# Designing a minibinder against a Synergistales HAD hydrolase

The binder covers a surface of helices and loops on a family IA HAD hydrolase from Synergistales, where a tryptophan, a histidine and an aspartate lie among several arginines and lysines. All structures and outcomes here are computed, so each verdict reflects a prediction about the interface and no affinity has been measured.

Target sequence: MCIAKGVLFDFDMTLVDSSWGITRAMNALARAVGLPQVSRRRVLRTIGLPLERAWFELWGRVESEWANIYRERFVNVESKHLKPLPGAIAALEELMAAGLKLGVVTNRRFASKVVSLTGLDRYFVAVIGLERVNNPKPHPEALEEGLRCLGLASEEAAFVGDSEVDMETARRANIRGIGVTTGAFDAEALMKAGAWRVINDLSELPYILELDSCGHVLKQDRG

Starting binder, 64 residues: MKLKFNDEDEEVLEILFDIYDDDSVTDEEFEKIGKELAKKVEDPLNIFEYFEYKTGFDFTKLLR

Predicted starting complex, target first:
């Protein structure tokens, strides 16, 4: 019996290393509008929040013009040097070869473009960004939309993310949450937030899902 | 390659990305600065491997 028929993934710091690009874009905004510079460590703790929420966490306020300035001037900075995390491609290949349905669920707006820039879009049935829902994570809506797109019940899927918000979202959606320690949160924090399992990188994912015991796909020779 | 960085690693990586993305910095200037920055970190090979992973820059040029 398979643990999962599909996997939904957070994007930033789960599938890709976006922390440096995001930090540089945040600091570029800060210079443009007269805010203090911020460290990558501080920014890392905000990755996964809706953008305006991240700004509030960093600087204690949000101004209406910042969204336009950021979009017009700093989105290119944000996406520079955006690379899949080690183990991500291999894991996606193994999951796909085993017949699992895959999707992305993220608090980014218009995430499909960014996913395509990394070359990962070919793995995913759906990419659910904020434009497709009314409520951001940790509200379960986006995970529920991801399940609908994959055609799966909640017990047939897992959600992989690097943050406490992701684990809470999984809990609220009644989906097994798998924490990965690639972001700001260590294994203890992710377990306390409700993770079913915690891994250090995505290469461990096929093992945690027990693909060798149920998702084993063999091609028979006709000879 | 390790993805956990101390304060010195963070400082060095920030500078490396800044000068790498600066079109006015020549390859020779980048390599000279990179070699000096390596002296500030405990494990410069890890920093250079991570930087290569992010940028495609051949880090062996920093080992000469």
């Amino acid at each position: 019996m398979c643990i999962a028929k599909g996997v939904l993934f957070d994007f930033d710091m789960t599938l890709v290393d976006s922390s440096w690009g995001i930090t540089r874009a945040m600091n570029a905004l800060a210079r443009a509008v007269g805010l203090p510079q911020v460290s990558r460590r501080r920014v890392l703790r905000t990755i996964g929040l809706p953008l305006e929420r991240a700004w509030f966490e960093l600087w204690g306020r949000v101004e209406s013009e910042w969204a336009n300035i950021y979009r017009e001037r700093f989105v290119n900075v944000e996406s520079k040097h955006l690379k899949p995390l080690p183990g991500a491609i291999a894991a996606l290949e193994e999951l796909m070869a085993a017949g699992l349905k895959l999707g992305v669920v993220t608090n980014r707006r218009f995430a499909s473009k960014v996913v395509s820039l990394t070359g990962l879009d070919r793995y995913f049935v759906a990419v659910i960004g904020l434009e497709r829902v009314n409520n951001p994570k940790p509200h379960p809506e986006a995970l529920e939309e991801g399940l609908r797109c994959l055609g799966l019940a909640s017990e047939e899927a897992a959600f992989v993310g690097d943050s406490e918000v992701d684990m809470e979202t999984a809990r609220r959606a009644n989906i097994r949450g798998i924490g990965v320690t690639t972001g700001a949160f260590d294994a203890e924090a992710l377990m306390k937030a409700g993770a079913w399992r915690v891994i250090n990188d995505l290469s461990e994912l096929p093992y945690i899902l027990e693909l060798d015991s149920c998702g084993h796909v063999l091609k028979q020779d006709r000879g | 390659m390790k993805l956990k960085f101390n304060d010195e690693d963070e400082e060095v990586l920030e500078i490396l990305f800044d000068i790498y993305d600066d079109d006015s910095v020549t390859d020779e200037e980048f390599e000279k600065i990179g070699k000096e920055l390596a002296k500030k970190v405990e494990d410069p090979l890890n920093i250079f491997e991570y930087f290569e992973y992010k940028t495609g820059f051949d880090f062996t040029k920093l080992l000469r």

Each mutant is made from, and compared with, the parent sequence, meaning the best design up to that point. All swaps are in the binder.

## The charged patches

The double mutant p.Asp21Gln + p.Thr55Leu is predicted to weaken binding greatly. In the parent, Asp21 of helix 1 forms salt bridges with the target's Arg24 and Lys80 and a hydrogen bond with its His81, which Thr55 of helix 3 also touches. The mutant has no reliable docking position. Glutamine is longer and uncharged, and leucine is bulkier than threonine, but their effects cannot be separated.

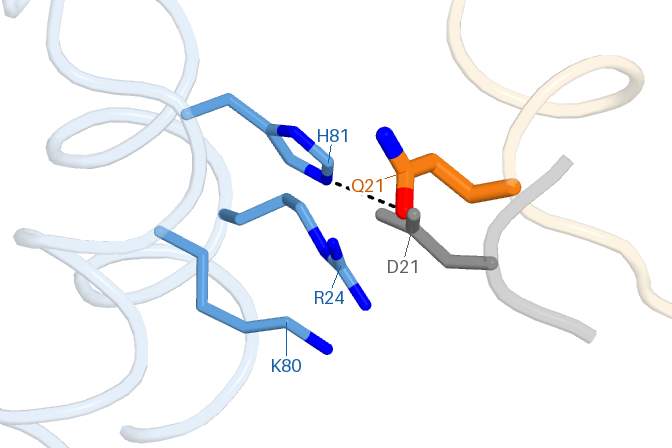
The p.Asp21Gln site with target Arg24, Lys80 and His81; close-ups show the old side chain in gray, the new in orange and target residues in blue. Dashes in these pictures mark polar contacts in a single prediction; a bond that most other predictions lack is treated as absent in the text.

With p.Asn6Tyr, predicted affinity decreases. Both side chains at this loop position only graze the target's Arg41. Binder Leu3 and Phe5 gain contacts, while Lys4 loses its hydrogen bond to the backbone of target Thr181, and binder Glu10 and Lys54 lose some packing. The larger ring may rearrange the N-terminal loop.

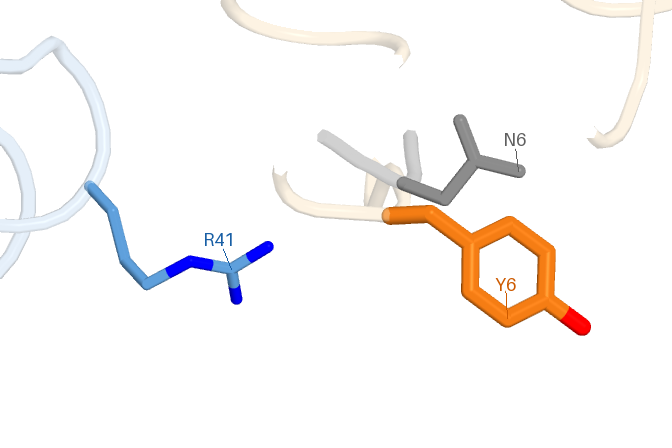
The p.Asn6Tyr swap beside target Arg41.

Predicted affinity decreases sharply for p.Glu10Gly. The parent's Glu10, in helix 1, lies against target Trp20 and Arg40 and pairs with the arginine's charge. With glycine, no dependable complex emerges, probably because it offers no side chain and also tends to loosen helices.

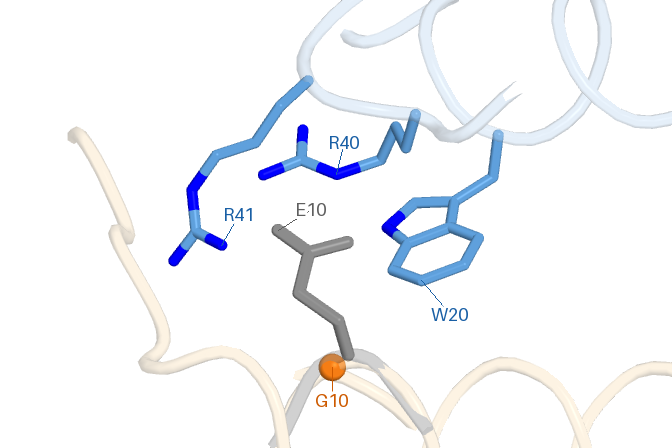
The p.Glu10Gly mutant overlaid on the parent's pose, with target Trp20, Arg40 and Arg41.

## The target's Trp20 and the adjoining loops

The swap p.Tyr50Leu is predicted to weaken binding. From helix 3, Tyr50 packs against target Trp20 and hydrogen-bonds to both it and target Asp17. Leucine keeps the packing but has no hydroxyl for those bonds. Binder Phe5 and Glu14 now reach the tryptophan, while Tyr53 and Lys54 lose some packing. Hydrophobic contact alone seems insufficient here.

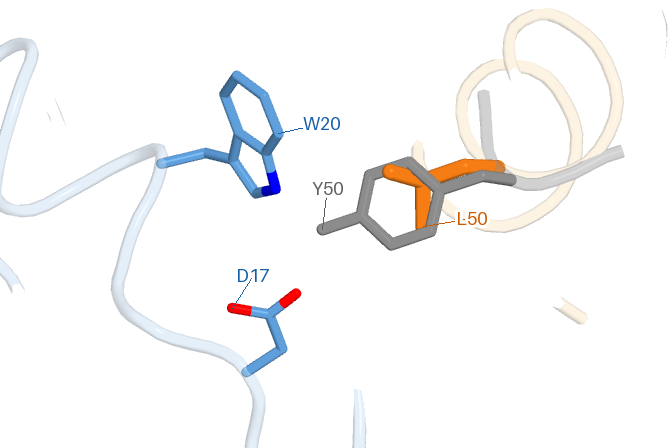
The p.Tyr50Leu swap with target Asp17 and Trp20.

For p.Lys4Asn, predicted affinity decreases. The parent's Lys4 reaches from the N-terminal loop to hydrogen-bond with the backbone of target Thr181, whereas asparagine makes no lasting contact. It can form hydrogen bonds too, but is probably too short to span this gap.

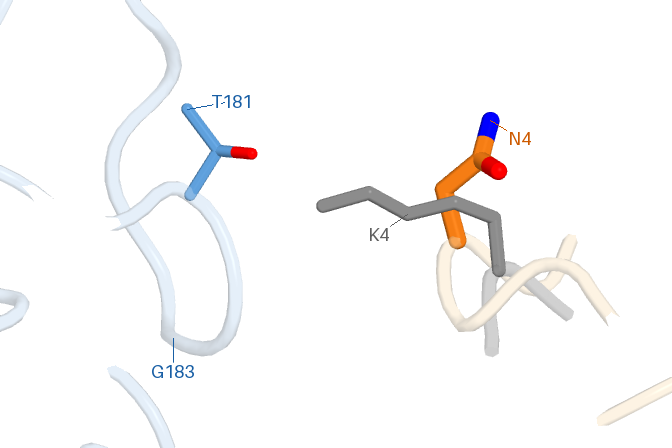
The p.Lys4Asn swap near target Thr181 and Gly183.

Enlarging a helix 1 residue with p.Leu13Phe is predicted to weaken binding. Phenylalanine rests on target Trp20 just as leucine does. However, binder Lys4 loses its bond to target Thr181, and binder Lys54 its salt bridge with target Asp17. The extra bulk may shift how the binder sits.

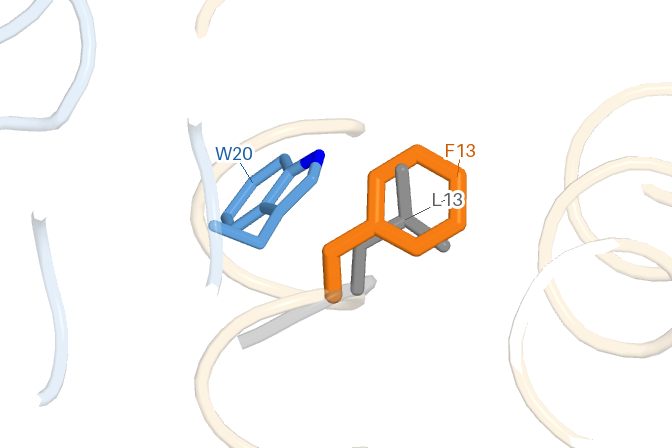
The p.Leu13Phe swap next to target Trp20.

A large decrease in predicted affinity follows p.Asp21Glu. Glutamate retains the negative charge that pairs with target Arg24 and Lys80, yet the mutant cannot be placed on the target with confidence. Both replacements tried here add a methylene, which suggests that aspartate's short reach matters for engaging these two residues and target His81 together.

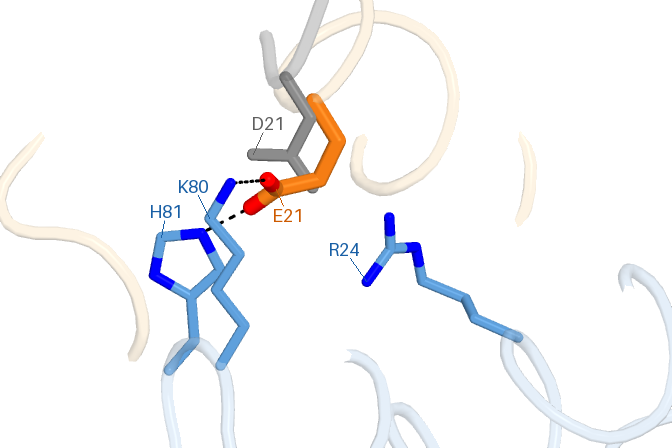
The p.Asp21Glu swap with target Arg24, Lys80 and His81.

The p.Tyr20Phe mutant leaves predicted affinity about the same, and the parent sequence is retained. Either ring packs from helix 1 against target His81, so the hydroxyl appears dispensable at this position.

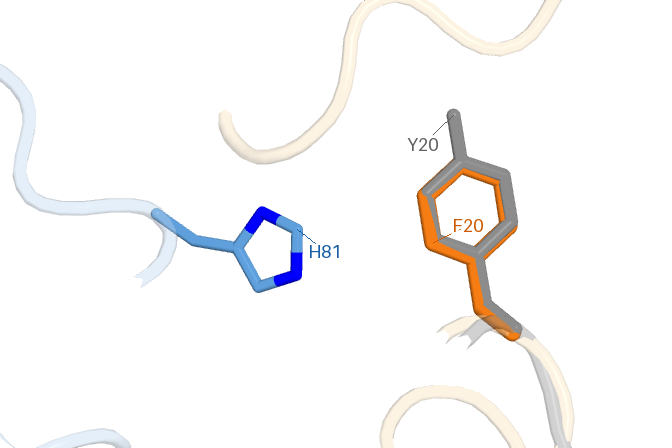
The p.Tyr20Phe swap beside target His81.

## Helices 1 and 3

With p.Glu52Lys, predicted affinity increases, and this mutant becomes the parent sequence. Neither side chain at this helix 3 position holds a contact with the target. Binder Glu14 takes over from Glu10 in touching target Trp20, and binder Asp21 loses its salt bridge with target Lys80. These shifts do not readily explain the gain.

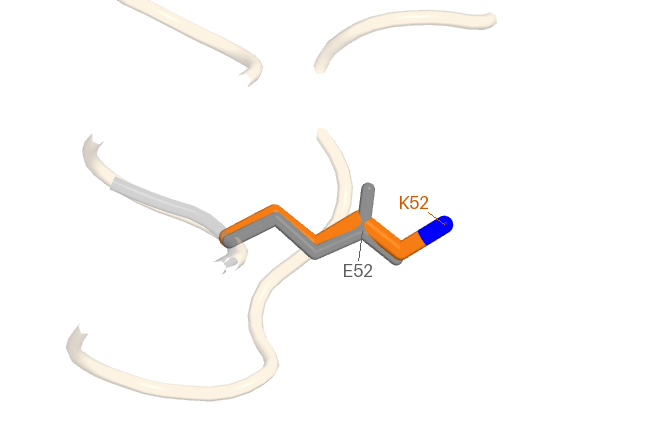
The p.Glu52Lys site, with no target residue near enough to draw.

Combining p.Asn6Ile + p.Phe17Tyr is predicted to weaken binding severely. The parent's Asn6 only brushes target Arg41, but its Phe17, in helix 1, packs against target Trp20 and His81. The mutant finds no convincing binding mode. An added hydroxyl may crowd that patch, or isoleucine may disturb the loop; the pair does not tell us which.

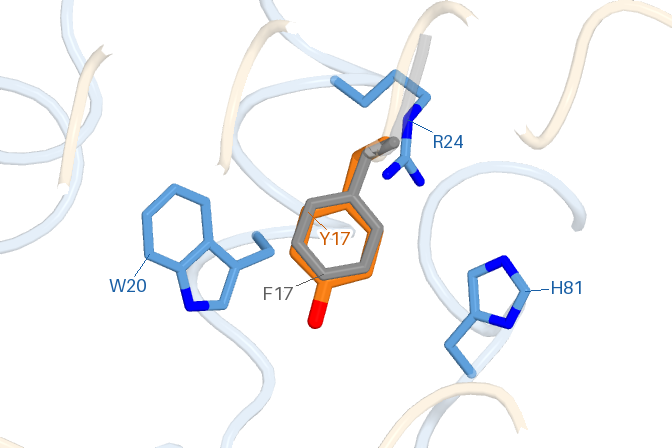
The p.Phe17Tyr swap with target Trp20, Arg24 and His81.

Predicted affinity decreases with p.Asp7Ala. Asp7, early in helix 1, forms a salt bridge with target Arg41, while alanine has no persistent contact. Packing on target Trp20 also passes from binder Glu14 back to Glu10. The missing charge pair is the likeliest cause.

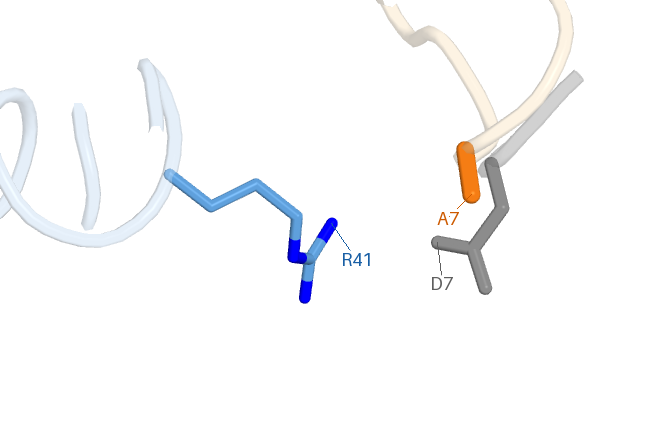
The p.Asp7Ala swap near target Arg41.

The mutant p.Tyr50Glu is predicted to weaken binding drastically. Tyrosine's ring and hydroxyl engage target Trp20 and Asp17, and with glutamate the model gives no trustworthy arrangement of the two chains. A carboxylate offers little surface for the tryptophan and would be expected to repel the aspartate.

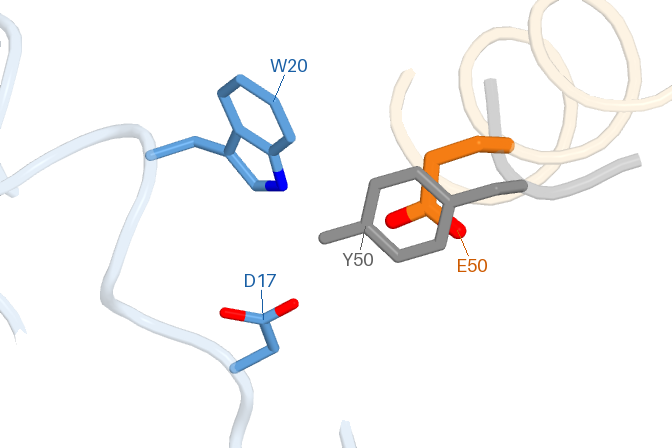
The p.Tyr50Glu swap with target Asp17 and Trp20.

Introducing p.Lys54Met is predicted to strengthen binding, and the swap joins Lys52 in the parent sequence. Lysine at this helix 3 position makes a salt bridge with target Asp17 and hydrogen bonds to the backbone of target Asp17 and His81. Methionine gives these up, but still packs on both residues and adds target Lys83. Binder Asp21 regains its salt bridge with target Lys80, while binder Thr55 leaves target His81. A flexible nonpolar chain may suit this spot because it avoids the cost of stripping water from a charge.

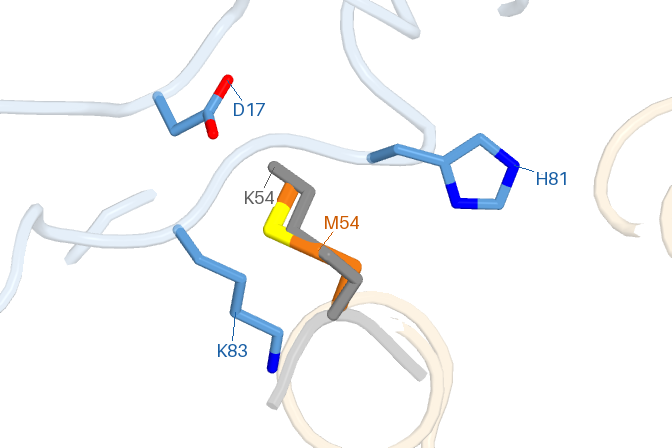
The p.Lys54Met swap with target Asp17, His81 and Lys83.

## The periphery and the aromatic patch

Predicted affinity is essentially unchanged by p.Glu42Asp + p.Lys61Pro, and neither swap is kept from this mutant. Position 42 lies in a loop and position 61 in helix 4. Neither has a steady contact with the target before or after, consistent with the neutral result.

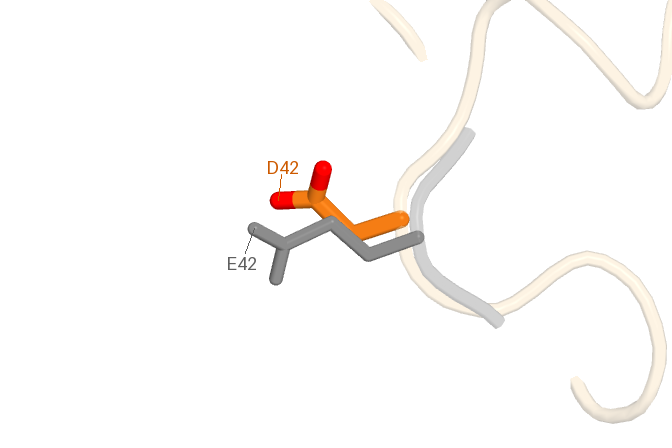
The p.Glu42Asp site, with no target residue close enough to show.

For p.Phe17Leu, predicted affinity decreases steeply. Leucine still touches target Trp20 and His81. Around it, binder Glu14, Asp21 and Met54 each lose a packing contact, while Tyr53 and Met54 gain others. The contacts alone do not account for so large a drop, though phenylalanine's broad, flat ring may fit these two target rings better.

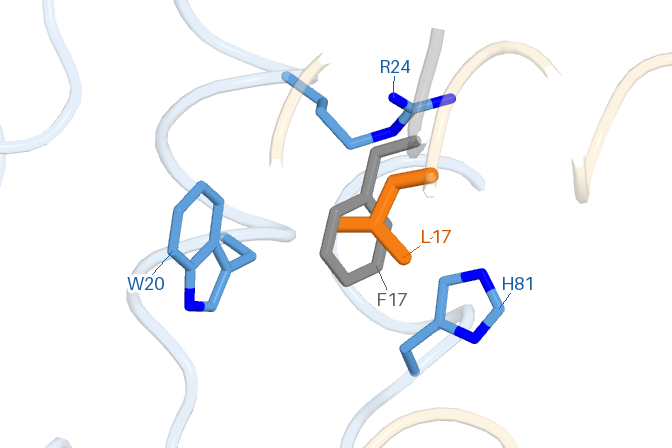
The p.Phe17Leu swap with target Trp20, Arg24 and His81.

The pair p.Phe30Lys + p.Glu42Asp is predicted to strengthen binding, and both swaps enter the parent sequence. Position 30, in helix 2, and position 42 have no stable target contact in either form, so the interface offers no explanation. The earlier neutral result with Asp42 hints at a role for Lys30, but neither swap is tested alone.

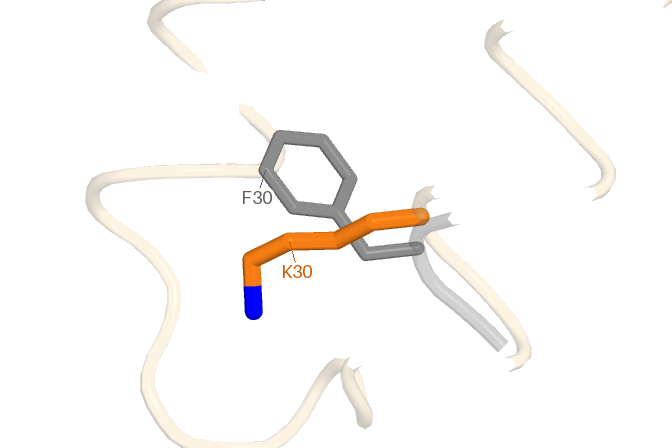
The p.Phe30Lys site, with no target residue within drawing range.

With p.Tyr50Pro, predicted affinity decreases by a wide margin. Proline keeps none of tyrosine's packing or hydrogen bonds with target Trp20 and Asp17, and it may also distort helix 3. Binder Leu3 gains contacts with target Arg40, Leu85 and Thr182, which evidently do not compensate.

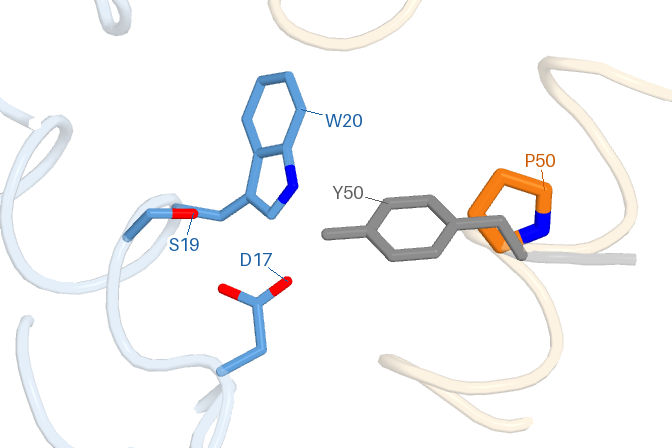
The p.Tyr50Pro swap with target Asp17, Ser19 and Trp20.

## The resulting interface

The best design carries p.Phe30Lys + p.Glu42Asp + p.Glu52Lys + p.Lys54Met. Its interface is modelled with confidence, and its predicted affinity is far higher than that of the starting binder.

Final binder: MKLKFNDEDEEVLEILFDIYDDDSVTDEEKEKIGKELAKKVDDPLNIFEYFKYMTGFDFTKLLR

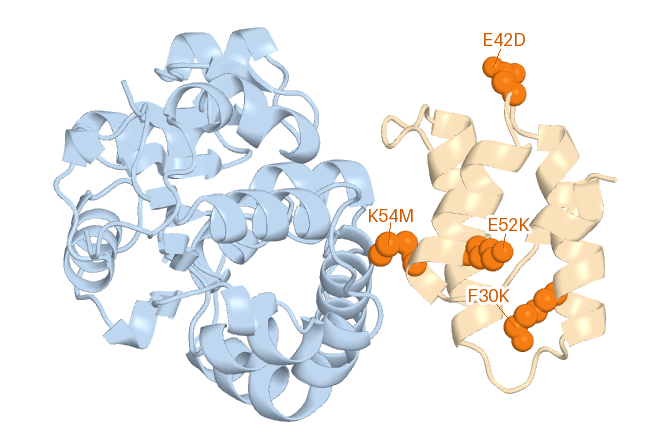
The whole final complex, with the target in pale blue, the binder in pale orange and side chains that differ from the start as orange spheres.

The predictions favor a binder that covers the target's Trp20 and His81 with closely fitted side chains: leucine at binder position 13, phenylalanine at 17, either tyrosine or phenylalanine at 20, and tyrosine at 50, whose hydroxyl can also bond to target Asp17. Methionine is preferred to lysine at 54, beside target Asp17 and Lys83. Binder Tyr53 lies along target Lys83 and Pro84, though no mutant tests it.

Around this core, they favor acidic residues facing the target's basic ones: binder Asp7 for Arg41, Glu10 for Arg40, and Asp21 for Arg24 and Lys80, supported by the untested Asp18. A long side chain such as lysine at binder position 4 reaches the backbone of target Thr181.

The changes to avoid, on these predictions, are lengthening Asp21, removing the acids at 7 and 10, shortening Lys4, adding bulk at 6 or 13, and losing the rings at 17 and 50. Positions that do not touch the target remain worth exploring, since three of the four retained swaps lie there.